The binder covers a mostly helical surface, where a hydrophobic patch and an exposed tyrosine lie alongside acidic side chains and a short loop. This surface belongs to a four helix bundle protein from Flavobacteriales, and the binder is a nanobody.

Target sequence: MASIKQLKKDINNTIGSFIEDIYIWEITHPRAEIKKSNILIDESLLLFDQLIKEINLFKIKKEKVHFKSIKQQLNDGINKMKKKLEKL

Starting nanobody: EVQLLESGGGLVQPGGSLRLSCAASGFYISLILMSWVRQAPGKGPEWVSAITGNRGITDYADSVKGRFTISRDNSKNTLYLQMNSLRAEDTAVYYCAKLKGYRRDSIDYRGQGTLVTVSS

Predicted starting complex, target first:
């Protein structure tokens, strides 16, 4: 059973874990320029903010939160950013 | 708006302990790398320690390993530095910092700092 609290926690954990993968990449590539990895961190934070804003807007309008849609947006966004990280 | 507020500094004898706190607002410390940086009188800034977000991977400058412990409380959005076995050379203003990346010189934001003085 999903709740808004658990959904927000899942978003935080998923995006936070990916940002940690970016930091690990930076640690293992000490000579690489970090401008592109910084952009991925910023994109990850933007995705987090967009998903939280969408959830909060549904609450304000007293509309049903579409958990499957939000989870799909999270998964799609993370997968796109993971591919960008792989190409660094 | 991003704000970082350090506290917990003071005067302590060599061998003593202090715990610094950094209250963060405007972002979630659970998502990103957080660091402590210190600046001794007449010297440039020195990176002290960092902790990553969800998994909490920690790193320390050699000069503080085994004596300092970085931690955080995500529910309070607060970063901590436990400083044990303090030495005179630890005297500095300590800043909580949000870095742009893992690079130690990539400070995005920092607070106003809290003064730690280690003296007999």
């Amino acid at each position: 059973m999903a709740s808004i609290k658990q959904l927000k926690k899942d978003i935080n954990n998923t995006i936070g874990s990916f940002i940690e993968d970016i930091y690990i990449w930076e640690i293992t590539h000490p000579r690489a320029e970090i401008k592109k990895s910084n952009i991925l961190i910023d994109e990850s934070l933007l995705l987090f903010d967009q998903l939280i804003k969408e959830i909060n807007l549904f609450k304000i309008k007293k509309e049903k939160v579409h958990f499957k849609s939000i989870k799909q947006q999270l998964n799609d966004g993370i997968n796109k950013m993971k591919k960008k990280l792989e190409k660094l | 708006e991003v704000q970082l507020l350090e506290s917990g500094g003071g005067l302590v004898q060599p061998g003593g302990s202090l715990r610094l706190s950094c209250a963060a607002s405007g972002f979630y410390i659970s998502l990103i790398l957080m660091s402590w940086v210190r600046q001794a009188p007449g010297k440039g800034p020195e990176w002290v320690s960092a902790i990553t977000g969800n998994r909490g991977i920690t790193d320390y400058a050699d000069s503080v390993k085994g004596r300092f412990t970085i931690s955080r409380d995500n529910s309070k959005n607060t970063l901590y530095l436990q400083m044990n076995s303090l030495r005179a050379e630890d005297t500095a203003v300590y800043y909580c910092a949000k870095l742009k990346g893992y690079r130690r010189d990539s400070i995005d934001y920092r607070g106003q700092g809290t003064l730690v003085t280690v003296s007999s």

Every statement about binding here is inferred from predicted structures, and nothing has been measured. Numbering is sequential along each chain, with no antibody scheme. Each trial mutates the parent sequence, meaning the best nanobody so far, and only mutations that rank higher are carried forward.

## Trial 1: Position 101

The binder's G101, in CDR3, only grazes target Y23, E26 and N38. What follows from G to Q at position 101?

The variant ranks lower. Glutamine rests against target I34, but binder R103 loses its hydrogen bond to the target's E26 backbone. A side chain here may disturb how CDR3 sits.

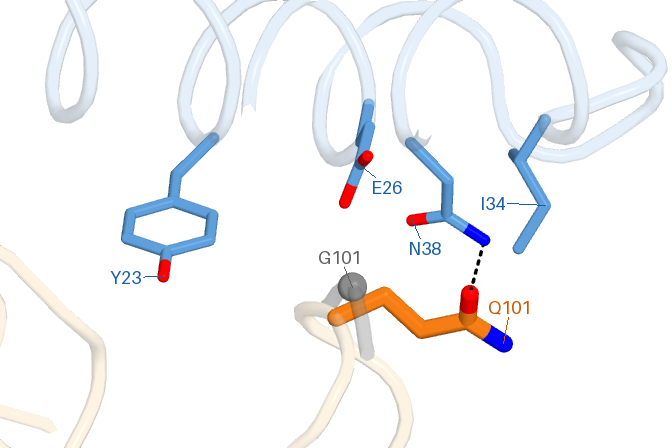
G to Q at position 101, with the old residue gray, the new one orange, and target Y23, E26, I34 and N38 blue. Only one of the repeated predictions is pictured each time, with dashes for its possible hydrogen bonds; some don't hold up in repeat predictions, and the text doesn't count them.

## Trial 2: Position 102

Binder Y102 lies against target E26 and I27, and its backbone hydrogen-bonds to E26. How does Y to M at position 102 fare?

It is less likely to bind, by the model. Methionine keeps the backbone bond and touches target Y23 and I27, but no longer packs against E26. A broad ring may suit this surface better than a flexible chain.

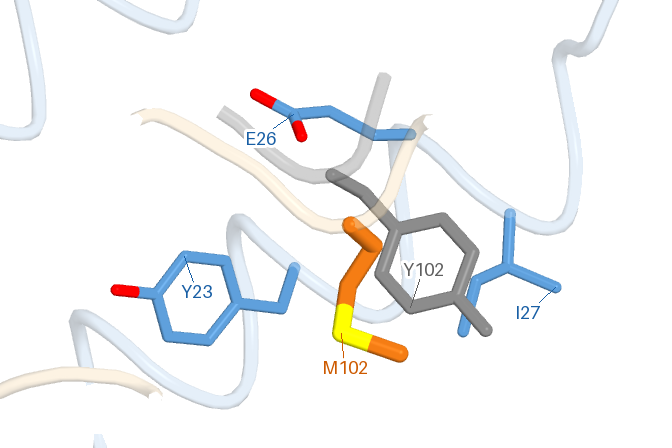
Y to M at position 102, beside target Y23, E26 and I27.

## Trial 3: Position 101

Binder G101 has no side chain to offer nearby target Y23, E26 and N38. What does G to Y at position 101 do?

A weaker binder is expected. Tyrosine meets target N38, while binder R103 loses its bonds to the target's E26 and H29 backbones and its contact with P30. Glycine probably gives CDR3 the room or shape to place that arginine.

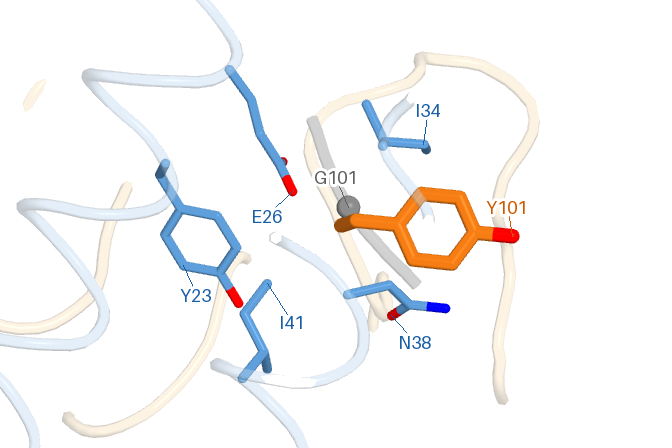
G to Y at position 101, with target Y23, E26, I34, N38 and I41.

## Trial 4: Position 31

In CDR1, binder L31 nestles against target N12, L45 and F48. What is the effect of L to N at position 31?

The design ranks far lower, and the model cannot place it reliably. Asparagine's polar amide is probably a poor partner for this largely hydrophobic patch.

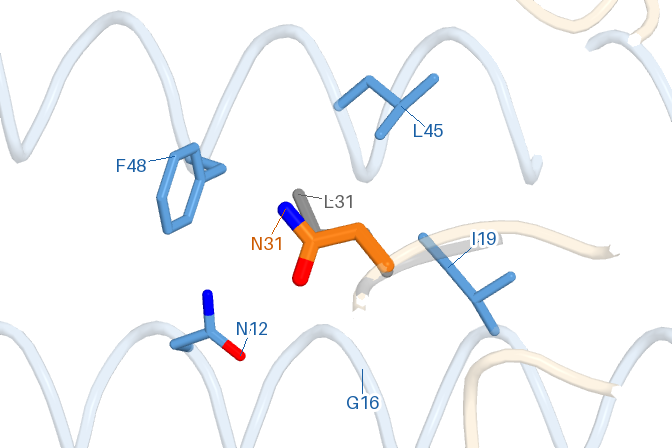
L to N at position 31, laid onto the parent's pose, near target N12, G16, I19, L45 and F48.

## Trial 5: Positions 54 and 100

Binder N54, in CDR2, touches target G16 and E20 and bonds to E20 through its backbone, while binder K100 skims target N38 and I41. What happens with N to T at position 54 and K to T at position 100?

Together they rank lower. T54 keeps G16 and the backbone bond but stops packing against E20, and T100 only brushes N38. Binder R103 also loses its bond to target E26. Neither mutation can be blamed alone.

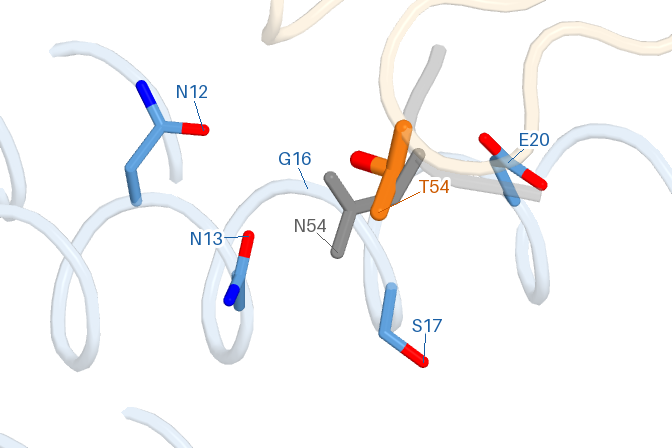
N to T at position 54, with target N12, N13, G16, S17 and E20.

## Trial 6: Position 102

The binder's Y102 contacts target I27 and the acidic E26. How does Y to R at position 102 compare?

By the model, binding is less likely. No dependable pose emerges, so contacts cannot explain the result, though it fits a preference for the aromatic ring.

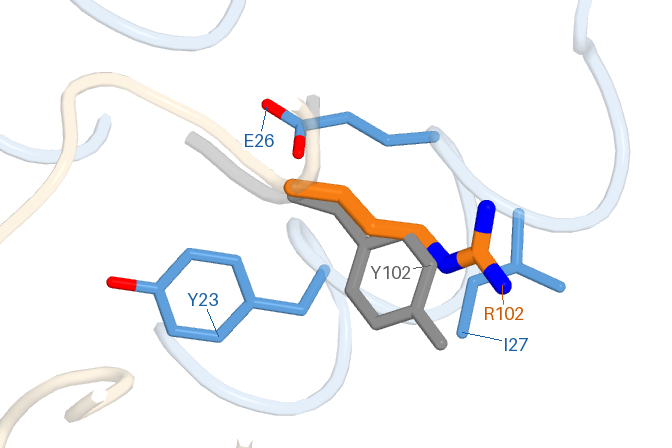
Y to R at position 102, near target Y23, E26 and I27.

## Trial 7: Position 33

Binder L33 leans on target Y23 and hydrogen-bonds to it through the main chain. What comes of L to I at position 33?

This is expected to be a far weaker binder, and its placement is uncertain. Isoleucine branches right beside the backbone, where it may crowd the approach to Y23.

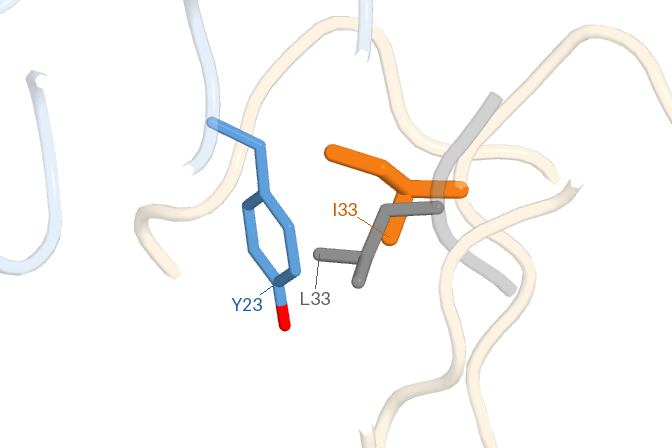
L to I at position 33, beside target Y23.

## Trial 8: Positions 32 and 54

Binder I32 touches target L45, and binder N54 touches target G16 and E20. Where do I to V at position 32 and N to G at position 54 leave the design?

It ranks lower, with no trustworthy pose. Both mutations remove side-chain atoms and may cost packing, but their effects cannot be separated.

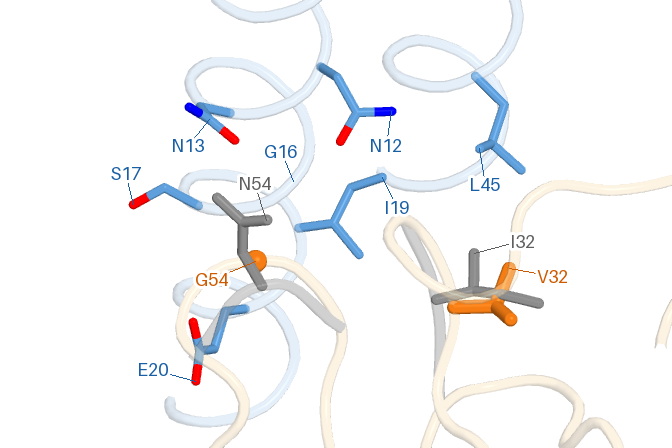
I to V at position 32 and N to G at position 54, with target residues including G16, I19, E20 and L45.

## Trial 9: Position 54

The binder's N54 sits over target G16 and E20. What about N to F at position 54?

The variant ranks higher and becomes the parent sequence. Phenylalanine keeps the backbone bond to E20 and spreads across target N13, G16, S17 and E20. Binder Y102 gains contact with target Y23, although binder R55 loses its salt bridge to target D21. Wider coverage of the helix, left open by its glycine, probably helps.

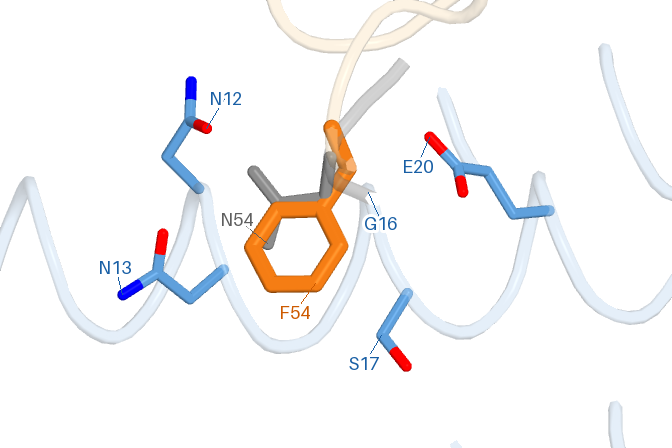
N to F at position 54, with target N12, N13, G16, S17 and E20.

## Trial 10: Position 31

Binder L31 occupies the patch formed by target N12, L45 and F48. How does L to F at position 31 turn out?

It is far less likely to bind, by the model, which finds no convincing placement. The larger ring may be hard to accommodate with CDR1 as it stands.

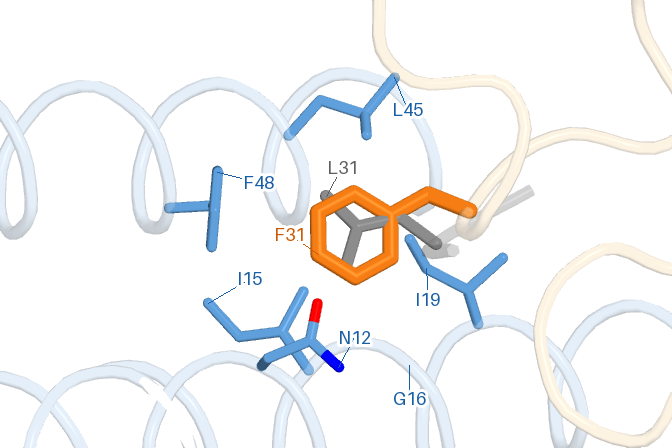
L to F at position 31, near target N12, I15, G16, I19, L45 and F48.

## Trial 11: Position 56

Binder G56 makes only glancing contact with target E20. What does G to F at position 56 bring?

The result ranks lower. The ring hardly reaches E20 either. Binder R55 regains its salt bridge to target D21, while binder Y102 loses target Y23. The added bulk may shift the interface without supplying packing of its own.

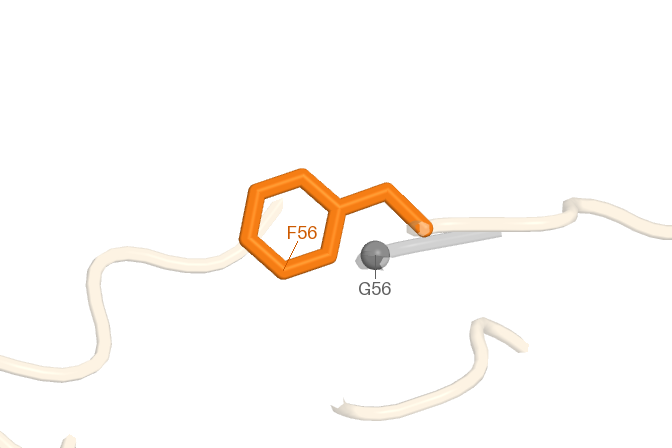
G to F at position 56, with no target residue close enough to draw.

## Trial 12: Positions 54 and 55

Binder F54 covers target N13, G16, S17 and E20, and binder R55 forms a salt bridge with E20. What results from F to R at position 54 and R to K at position 55?

The pair ranks about the same, so the parent sequence stays. R54 hydrogen-bonds to N13 and keeps G16 and S17 but leaves E20. K55 holds E20 without the salt bridge, and binder Y102 loses packing against target Y23 and E26. Gains and losses may cancel.

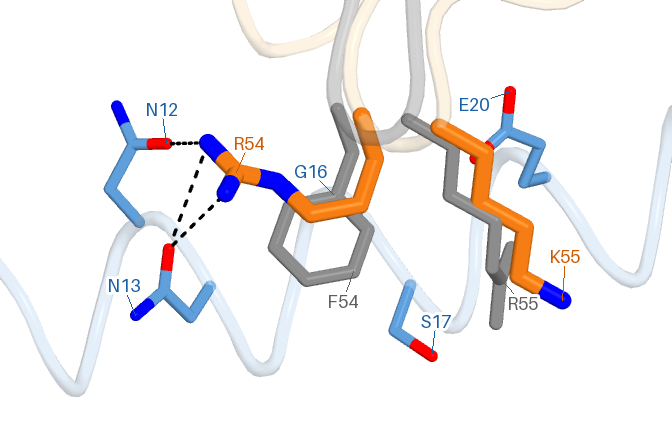
F to R at position 54 and R to K at position 55, with target N12, N13, G16, S17 and E20.

## Trial 13: Position 33

Binder L33 meets target Y23 through packing and a backbone hydrogen bond. How does L to A at position 33 fare?

A stronger binder is expected, and the mutation is kept. Alanine preserves both interactions, though binder Y102 stops packing against target E26. No new contact explains the gain, but a small, unbranched residue may fit more easily against Y23.

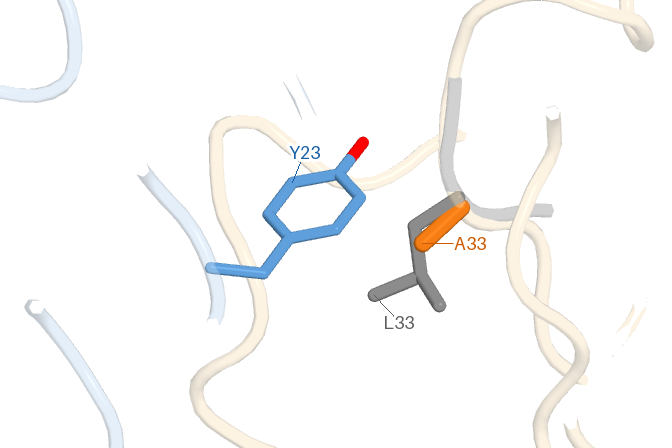
L to A at position 33, beside target Y23.

## Trial 14: Position 54

The ring of binder F54 lies along target N13, G16, S17 and E20. What follows from F to K at position 54?

Binding is more likely, by the model, and lysine enters the parent sequence. It touches N13 and G16, hydrogen-bonds to target N12 and N13, and retains the backbone bond to E20. Binder G53 gains a backbone bond to E20 as binder R55 loses its salt bridge there. A long chain with a polar tip seems to suit this stretch of helix.

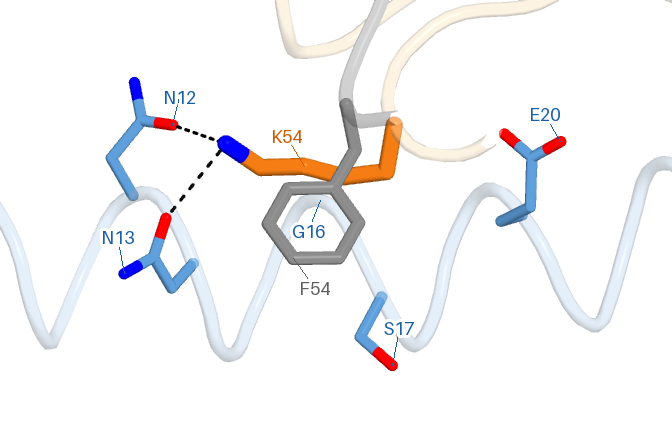
F to K at position 54, with target N12, N13, G16, S17 and E20.

## Trial 15: Position 103

Binder R103 hydrogen-bonds to the target backbone at E26, H29 and A32, and rests on E26, P30 and I34. What does R to N at position 103 do?

It ranks lower. Asparagine keeps only I34, and bonds from binder G53 to target E20 and binder K54 to target N12 disappear. The short amide probably cannot reach the loop's carbonyls.

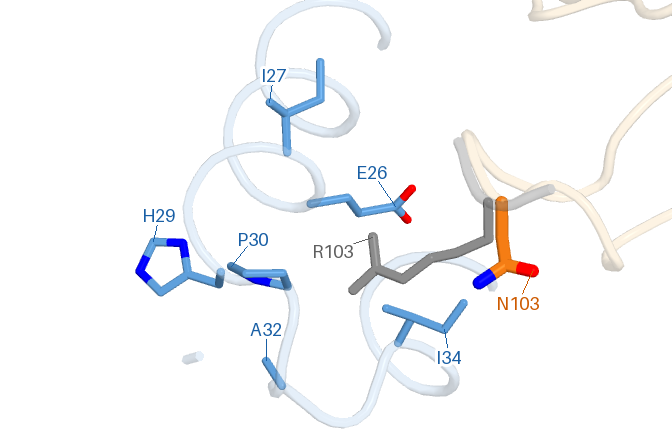
R to N at position 103, with target E26, I27, H29, P30, A32 and I34.

## Trial 16: Positions 29 and 31

Binder I29 has no consistent target contact, while binder L31 touches target N12, L45 and F48. What happens with I to F at position 29 and L to F at position 31?

The design ranks higher, and both mutations are kept. F31 contacts target N12, I15, G16, I19, L45 and F48, and its backbone bonds to Y23. Binder Y28 gains packing and a hydrogen bond with target D49. Binder R103 bonds to the target's P30 backbone but stops packing against E26, and binder K54 loses its bond to target N13.

F29 still has no steady contact, so it may reshape CDR1 to seat the ring that fares poorly in trial 10. However, the parent sequence has since acquired A33 and K54, which could also account for the difference.

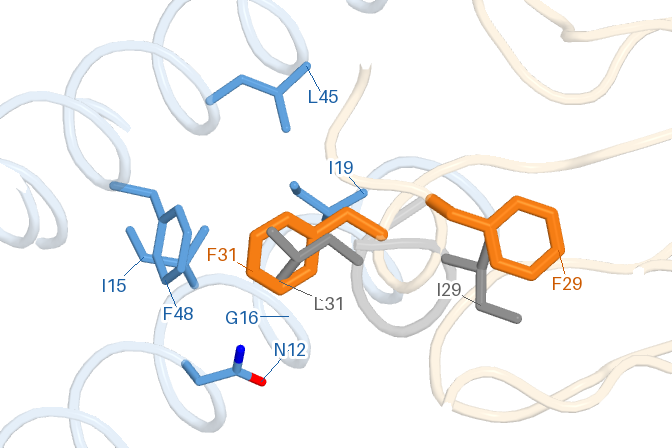
I to F at position 29 and L to F at position 31, with target N12, I15, G16, I19, L45 and F48.

## What the predictions favor

The best design carries F29, F31, A33 and K54. It ranks far higher than the start and has a confidently predicted interface.

Final nanobody: EVQLLESGGGLVQPGGSLRLSCAASGFYFSFIAMSWVRQAPGKGPEWVSAITGKRGITDYADSVKGRFTISRDNSKNTLYLQMNSLRAEDTAVYYCAKLKGYRRDSIDYRGQGTLVTVSS

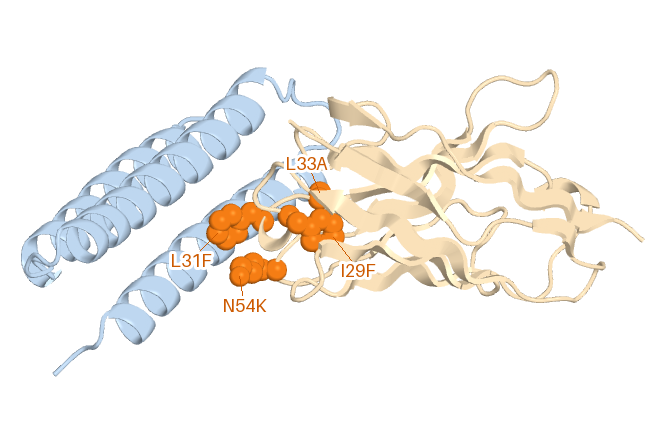
The final complex, with the target pale blue, the binder pale orange, and side chains that differ from the start as orange spheres.

In CDR1, the predictions favor hydrophobic cover for target L45 and F48 from binder Y28, F31 and I32, with a small alanine at position 33 against target Y23. Phenylalanine at 31 is supported only alongside F29, A33 and K54.

In CDR2, they favor hydrogen bonds from binder positions 52 to 55 to target E20, and a side chain at 54 that reaches along the helix, preferably lysine. In CDR3, they favor tyrosine at 102 against target Y23 and I27, and arginine at 103 to reach the target's loop backbone.

They argue against a small polar residue at binder position 31, branching next to the backbone at 33, bulk in place of glycine at 56 or 101, a flexible chain in place of the ring at 102, and a short side chain at 103.